# Mutations in a minibinder against Hsp33

The target is the Hsp33 protein from Staphylococcaceae.

Target sequence: MKSTVYKYMDQSKAFRIFVIKEDKNTIESDVIGLSSFASILLSQEERISFYFKDINNEKILTTDIYSNHNFTYKIYNDTKCDGLLFVTKSKLKNFGASYNSILEYQSLNLIDNFESYYRQSEQLEVSIFRISNHLIMIQPLPFYNEDDYKTLKSLFYKHLESSLNTLIFTEKINVNFEETV

Starting binder: MPNEGFSPEERALVAEHVLFLAERDREAGLIDDATAADIERIYDLIARGDFLAAEEANRELDRRQDER

Predicted starting complex, target first:
């Protein structure tokens, strides 16, 4: 199966913008979109795995994401719950001791949970949000202006179509994925 | 070791999670049985708090993987 990510720059070239068009707003479409974005945020030869469990240690969902823009996922349960998010990041050539994170989550909100991981565990500023049938990630470049960042996000919320039309298209990224057992 | 900041309970949860991933990696052919067993040993040592032994085991596994 394939996901297509459209990459843009804003006119000031201070922000990278990634856009996925999705037919549905479901937990599965969020997993696919967030995993696609995660594959783009990885450094060369990295893999990252997100594993959601509820407070009873029961499986909710997992996604295993590779820097070559491939991922596999499984959804065991889509019930909104509290629980723990386990994230494992490793190098492809060294699967031994990995870098591991545990995050508590309240109510399964995948967009917020992925954003929280990047900010808390990687100190990486990104904004991920859904507007209509679009999942959008904004990645500010170094030394970005904070007011411009807020304005850009506000414009997407107010005027999605016209805002998209102002962006500079740079690249189309193909992401391959499958549901695993 | 990147896992030294966890409590004993947190280390057990991490070990369970990493072993789940290692089994999937083995089934997908990304790692062989010997590598999966090494990962299990590393995280058993981490869960027990024997970080020096875990680090030694991890360096040996890393060296073998670099030689492939």
């Amino acid at each position: 199966m394939k996901s297509t990510v459209y990459k843009y720059m804003d006119q000031s070239k201070a922000f990278r913008i990634f856009v996925i068009k999705e037919d549905k707003n479901t937990i599965e479409s969020d997993v696919i979109g967030l995993s696609s974005f995660a594959s783009i945020l990885l450094s060369q030869e990295e893999r990252i795995s997100f594993y959601f469990k509820d407070i009873n240690n029961e499986k909710i969902l997992t996604t295993d994401i590779y820097s070559n823009h491939n991922f596999t996922y499984k959804i065991y349960n889509d019930t909104k719950c509290d629980g723990l998010l386990f994230v494992t990041k490793s190098k492809l050539k060294n699967f031994g001791a990995s870098y591991n994170s545990i995050l508590e989550y309240q109510s399964l909100n995948l967009i917020d949970n992925f954003e929280s991981y990047y900010r808390q565990s990687e100190q990486l500023e990104v904004s991920i949000f859904r507007i209509s049938n679009h999942l959008i990630m904004i990645q500010p470049l170094p030394f970005y202006n904070e007011d411009d960042y807020k304005t850009l996000k506000s414009l997407f919320y107010k005027h999605l179509e016209s805002s998209l039309n102002t962006l500079i298209f740079t690249e189309k990224i193909n992401v391959n994925f499958e549901e695993t057992v | 070791m990147p896992n030294e900041g966890f409590s004993p309970e947190e280390r057990a949860l991490v070990a369970e999670h990493v072993l789940f991933l290692a089994e999937r990696d083995r089934e997908a052919g990304l790692i062989d049985d010997a590598t999966a067993a090494d990962i299990e040993r590393i995280y058993d040592l981490i869960a027990r708090g024997d970080f020096l032994a875990a680090e030694e085991a991890n360096r040996e596994l890393d060296r073998r993987q670099d030689e492939r």

All structures and binding outcomes are computed, and none has been tested experimentally.

## Methionine 1 to tyrosine, histidine 17 to asparagine, tyrosine 43 to glutamine

The binder's Met1 has no steady contact. Its His17, in helix 1, lies against target Tyr51 and Phe86 and hydrogen-bonds to Thr88, while its Tyr43, in helix 2, bonds to target Ser98 and Asn100.

For this binder, the mutations are predicted to help binding, and the variant becomes the working design. Asn17 keeps the aromatic contacts but bonds to target Lys53, Tyr1 bonds to the target's Gly96 backbone, and Gln43 only grazes target Phe95. The new bonds may outweigh those lost.

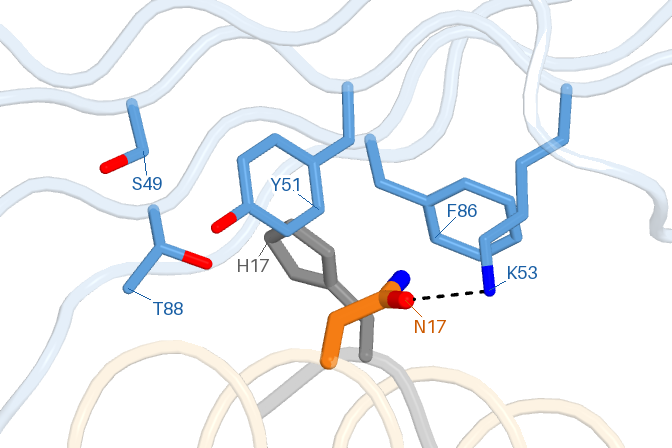
Histidine 17 (gray) to asparagine (orange), with target Tyr51, Lys53, Phe86 and Thr88 in blue. Dashes in these pictures mark polar contacts in a single prediction; the description keeps to bonds found in a majority of the models.

## Arginine 24 to proline, isoleucine 39 to phenylalanine

Arg24 in helix 1 forms a salt bridge with target Asp64, and Ile39 in helix 2 rests on target Phe95.

The predicted result is a large loss in binding relative to the working design. The variant cannot be placed reliably, perhaps because proline both removes the charge and disrupts the helix.

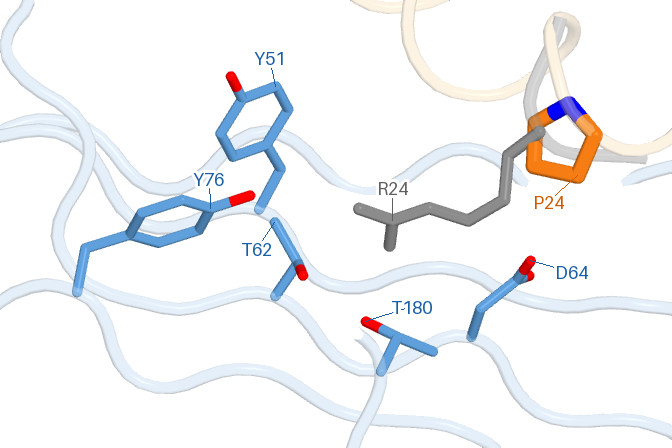
Arginine 24 to proline, with target Thr62, Asp64 and Tyr76.

## Proline 2 to asparagine, asparagine 3 to histidine, alanine 12 to glutamate, asparagine 17 to histidine

In the binder's opening loop, Pro2 brushes target Ala97 and Ser98, and Asn3 bonds to target Asn100. Ala12 has no steady partner, while Asn17 bonds to target Lys53.

Set against the working design, the variant's predicted affinity comes out behind. Asn2 engages target Asn100 as His3 lets go, and Glu12 stays free. His17 returns to target Thr88, and the binder's Phe20 leaves target Tyr51 and Lys59, suggesting that the smaller asparagine at 17 seats helix 1 better.

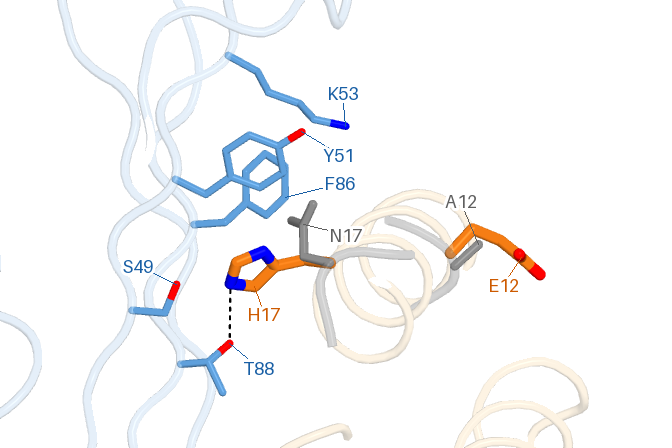
Asparagine 17 to histidine and alanine 12 to glutamate, with target Tyr51, Lys53 and Thr88.

## Valine 18 to isoleucine, phenylalanine 20 to glutamine, isoleucine 39 to valine

In helix 1, Val18 skims the target around Thr88 and Phe95, and Phe20 lies against target Tyr51 and Lys59. Ile39 meets target Phe95.

With these mutations, the binder is expected to hold the target less firmly. Ile18 and Val39 keep similar contacts, but Gln20 scarcely reaches the target, so the missing ring is the likeliest cause.

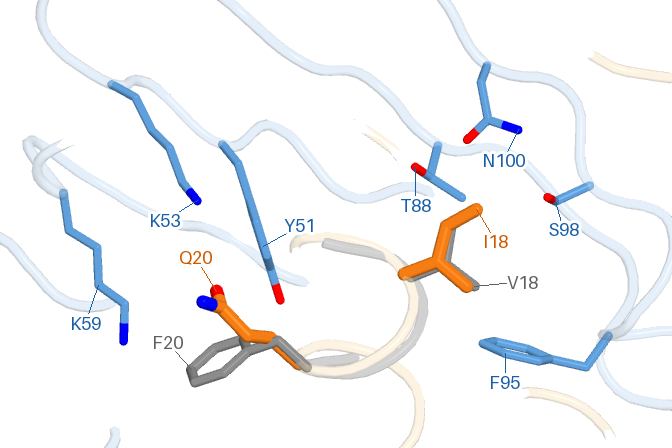
Valine 18 to isoleucine and phenylalanine 20 to glutamine, with target Tyr51, Lys59 and Phe95.

## Phenylalanine 20 to leucine, leucine 61 to methionine, glutamine 65 to asparagine

Phe20 contacts target Tyr51 and Lys59. In helix 3, Leu61 and Gln65 touch target Asn94 and Lys93, respectively.

This variant is predicted to bind less tightly than the working design. Leu20 retains only target Tyr51, while Met61 and Asn65 make glancing contacts. Shorter reach at positions 20 and 65 may contribute.

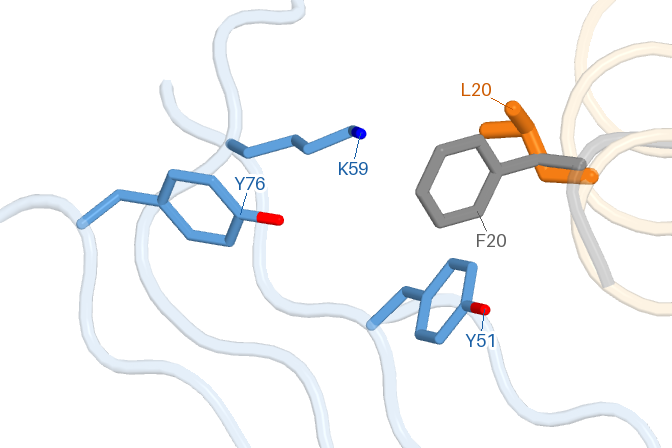
Phenylalanine 20 to leucine, with target Tyr51 and Lys59.

## Leucine 13 to methionine, glutamine 43 to tryptophan

Leu13 in helix 1 sits on target Phe86, and Gln43 grazes target Phe95.

With this pair, modelled binding gets better, and both mutations are kept. Met13 spans target Leu84 and Phe86, and Trp43 hydrogen-bonds to the target's Phe95 backbone. Flexible methionine plausibly suits the hydrophobic strand surface, while tryptophan offers a donor on a large, rigid ring.

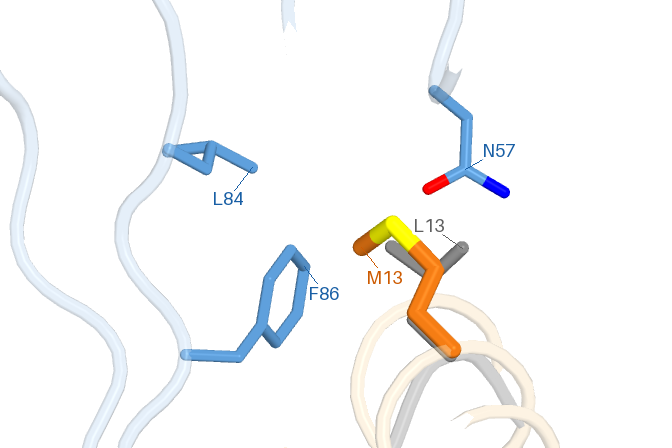
Leucine 13 to methionine, with target Leu84 and Phe86.

## Phenylalanine 6 to methionine, phenylalanine 20 to tryptophan, tryptophan 43 to methionine

Phe6, in the opening loop, covers target Asn100 and Ile102. Phe20 meets target Tyr51 and Lys59, and Trp43 bonds to the target's Phe95 backbone.

These mutations are predicted to hinder binding severely, and no dependable complex emerges. Methionine cannot donate the Trp43 hydrogen bond, and Trp20 may be too bulky, but the trial does not separate these effects.

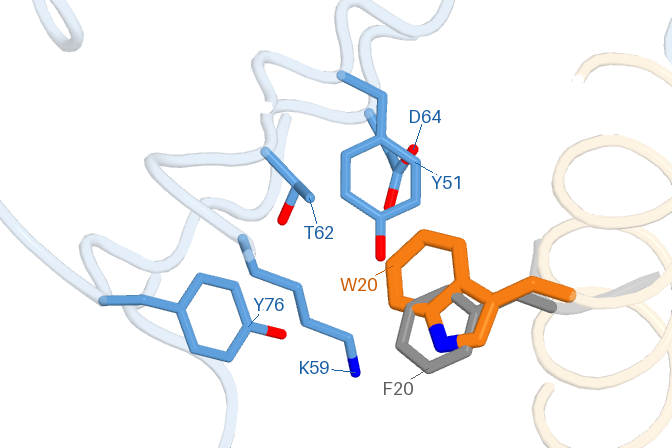
Phenylalanine 20 to tryptophan, with target Tyr51, Lys59 and Tyr76.

## Leucine 30 to methionine, isoleucine 39 to glutamate, leucine 52 to alanine, aspartate 62 to glutamate

Loop residue Leu30 touches target Tyr66, and Ile39 touches target Phe95. In helix 3, Leu52 has no steady contact, and Asp62 bonds to target Asn94.

The computed result is a gain in binding, and all the mutations enter the working design. Glu39 lies along target Asn94 and Phe95 and bonds to the latter's backbone, possibly securing that loop. Met30 keeps its partner, Ala52 stays free and Glu62 loses its bond. Elsewhere, Trp43 settles against target Phe95, though Arg24 gives up its salt bridge to target Asp64.

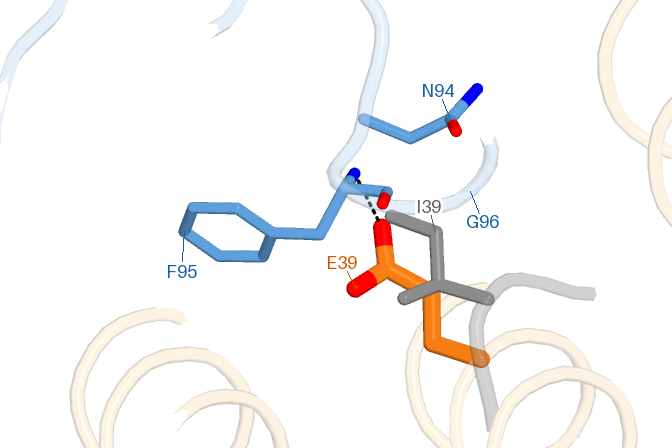
Isoleucine 39 to glutamate, with target Asn94, Phe95 and Gly96.

## Valine 14 to alanine, valine 18 to proline, isoleucine 42 to valine, aspartate 66 to asparagine

In helix 1, Val14 contacts target Asn100 and Ile102, and Val18 contacts target Phe95. Ile42 (helix 2) and Asp66 (helix 3) brush target Gly96 and Lys93, respectively.

Predicted affinity comes out far behind that of the working design, with no trustworthy placement. Proline probably distorts helix 1, and alanine may leave a gap.

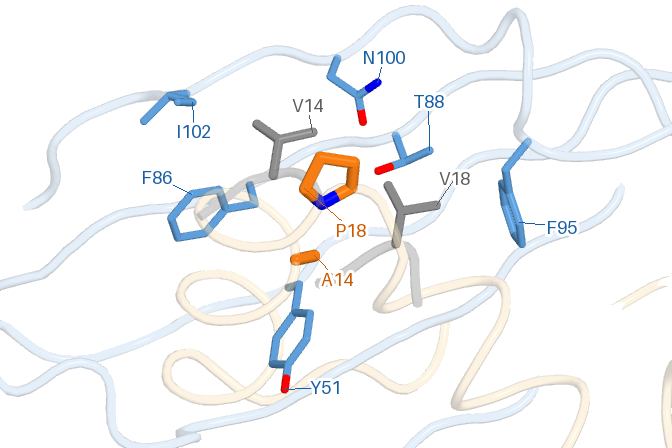
Valine 14 to alanine and valine 18 to proline, overlaid on the earlier pose, with target Phe95, Asn100 and Ile102.

## Asparagine 3 to aspartate, phenylalanine 6 to leucine, tryptophan 43 to leucine, glutamine 65 to leucine

Asn3 bonds to target Ser98 and Asn100, and Gln65 to target Lys93 and Asn94. Phe6 covers target Asn100 and Ile102, while Trp43 holds target Phe95.

So mutated, the binder is expected to hold the target far less firmly. Leu6 and Leu43 lose steady contact, Leu65 loses the hydrogen bonds, and Asp3 retains only target Asn100. Leucine seems too short to replace these aromatic rings.

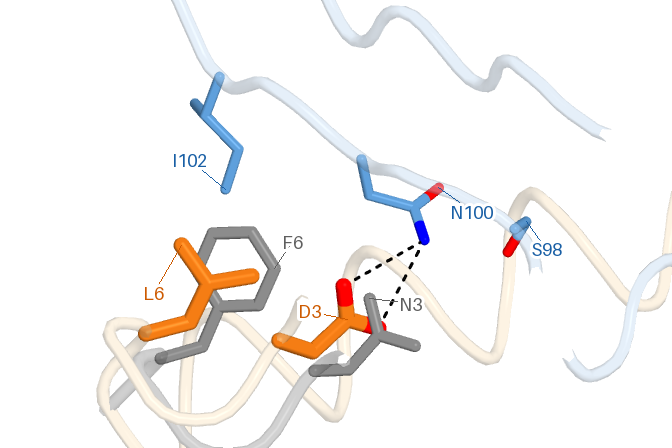
Asparagine 3 to aspartate and phenylalanine 6 to leucine, with target Ser98, Asn100 and Ile102.

## Valine 18 to isoleucine, arginine 24 to alanine, isoleucine 46 to lysine

Val18 touches target Phe95, Arg24 now bonds to target Thr62, and Ile46 in helix 2 skims target Gly96.

This variant is predicted to bind much less tightly than the working design. Ile18 adds target Thr88, but Ala24 makes no steady contact, and Lys46 bonds to the target's Gly96 backbone as the binder's Tyr1 releases it. Removing arginine, or bringing a charge against that loop, may be responsible.

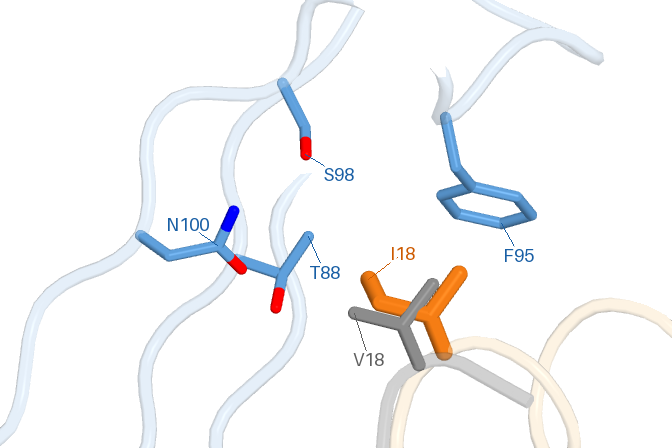
Valine 18 to isoleucine, with target Thr88 and Phe95.

## Valine 14 to arginine, arginine 24 to lysine, glutamate 39 to isoleucine, tryptophan 43 to tyrosine

Val14 rests on target Asn100 and Ile102, and Arg24 bonds to target Thr62. Glu39 and Trp43 both grip target Phe95.

Here, modelled binding gets much worse, and the binder's position is uncertain. Arginine may fit poorly in valine's compact site, and the backbone bonds to target Phe95 are probably disturbed.

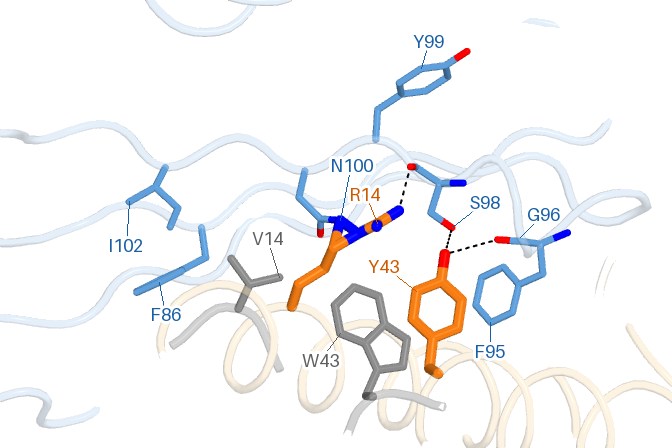
Tryptophan 43 to tyrosine and valine 14 to arginine, with target Phe95, Asn100 and Ile102.

## Proline 2 to alanine, phenylalanine 6 to tryptophan, leucine 21 to arginine

Pro2 touches target Tyr99, Phe6 covers target Asn100 and Ile102, and Leu21 in helix 1 meets target Ser49 and Phe95.

These mutations are predicted to hinder binding greatly. Ala2 makes little contact, yet Trp6 keeps its partners and Arg21 engages the target's strands extensively, including a salt bridge to Asp64. The contacts do not readily explain the loss, although confining a positive charge beside target Arg47 could be costly.

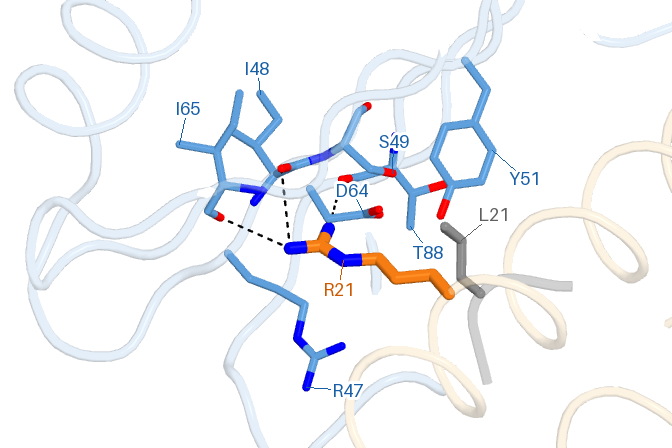
Leucine 21 to arginine, with target Arg47, Ser49 and Asp64.

## Asparagine 17 to arginine, aspartate 25 to asparagine, glutamate 39 to glutamine

Asn17 bonds to target Lys53, and Glu39 to the target's Phe95 backbone. Asp25 in helix 1 pairs with target Arg47, though close to the like-charged target Asp64.

The predicted result is a large loss in binding, without a credible bound arrangement. Arg17 may crowd its site and repel target Lys53, while neutral Asn25 cannot keep the salt bridge.

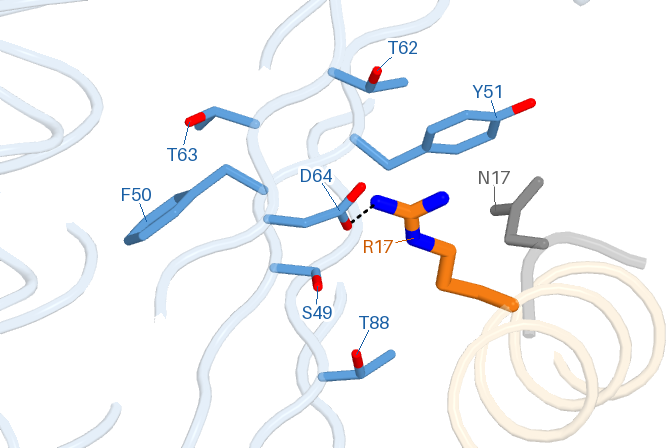
Asparagine 17 to arginine, with target Ser49, Tyr51 and Asp64.

## Valine 14 to isoleucine, valine 18 to isoleucine, alanine 22 to valine

Along helix 1, Val14 meets target Asn100 and Ile102, while Val18 and Ala22 meet target Phe95.

Predicted affinity comes out ahead of the working design's, and the mutations are kept. These contacts persist, and Ile18 adds target Thr88. Slightly larger hydrophobic side chains probably fill the interface better, though Ile18 also appears in unfavorable trials and cannot take the credit alone.

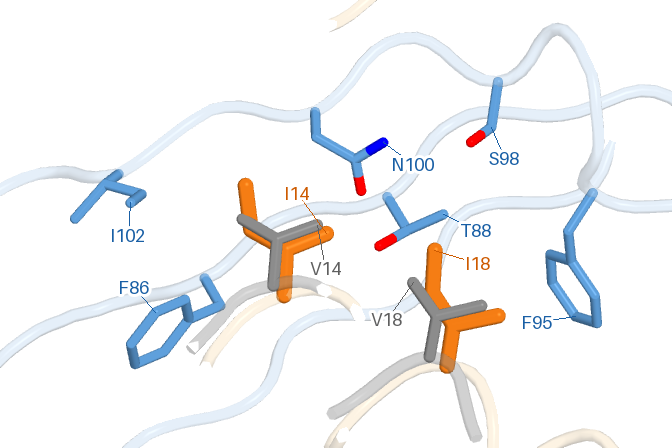
Valine 14 to isoleucine and valine 18 to isoleucine, with target Thr88, Phe95 and Ile102.

## Asparagine 3 to serine, isoleucine 14 to tyrosine, aspartate 25 to tryptophan, glutamine 65 to histidine

Asn3 bonds to target Ser98 and Asn100, and Ile14 lies on target Asn100 and Ile102. Asp25 pairs with target Arg47, and Gln65 bonds to target Lys93 and Asn94.

With these mutations, the binder is expected to hold the target far less firmly. No reliable complex is found; bulky rings at 14 and 25 may clash, and tryptophan cannot form the salt bridge.

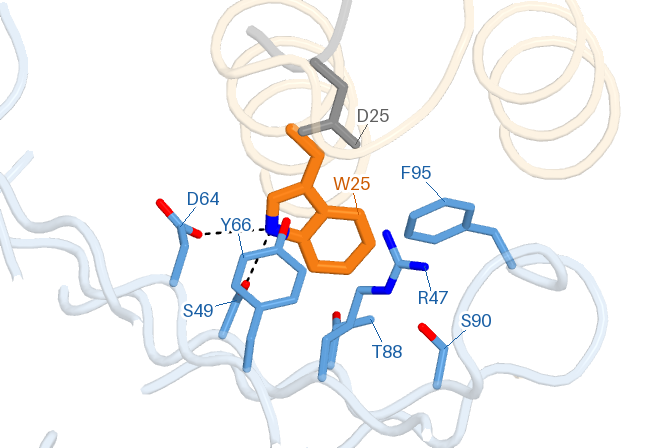
Aspartate 25 to tryptophan, with target Arg47, Asp64 and Tyr66.

## What the predictions favor

The best design is the working design that acquires Ile14, Ile18 and Val22. It is predicted to bind far better than the starting binder, with a confidently modelled interface.

Final binder: YPNEGFSPEERAMIAENILFLVERDREAGMIDDATAADEERIWDLIARGDFAAAEEANRELERRQDER

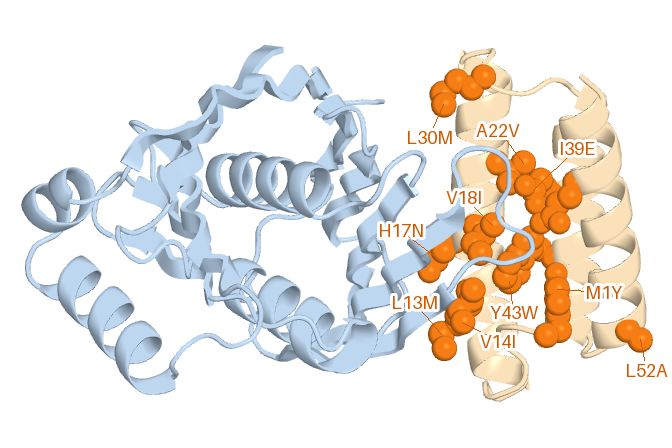
The final complex, with the target pale blue, the binder pale orange and side chains that differ from the start as orange spheres.

Because every trial combines mutations, preferences at single positions are inferences. The predictions favor an unbroken helix 1 with a largely hydrophobic face: methionine at 13 against target Phe86, phenylalanine at 20 against target Tyr51 and Lys59, and branched aliphatic residues at 14, 18, 21 and 22. Polar partners complete this face, with Asn17 bonding to target Lys53 and Asp25 pairing with target Arg47.

The target's Phe95 loop appears to want both packing and hydrogen bonds, supplied by the binder's Glu39, Trp43 and Gln65. Near target Asn100 and Ile102, the models favor asparagine at binder position 3 and phenylalanine at 6.

The predictions disfavor variants with proline in helix 1, arginine at 14, 17 or 21, bulky rings at 14 or 25, replacements for Arg24, or nonaromatic substitutes for Phe6, Phe20 or Trp43.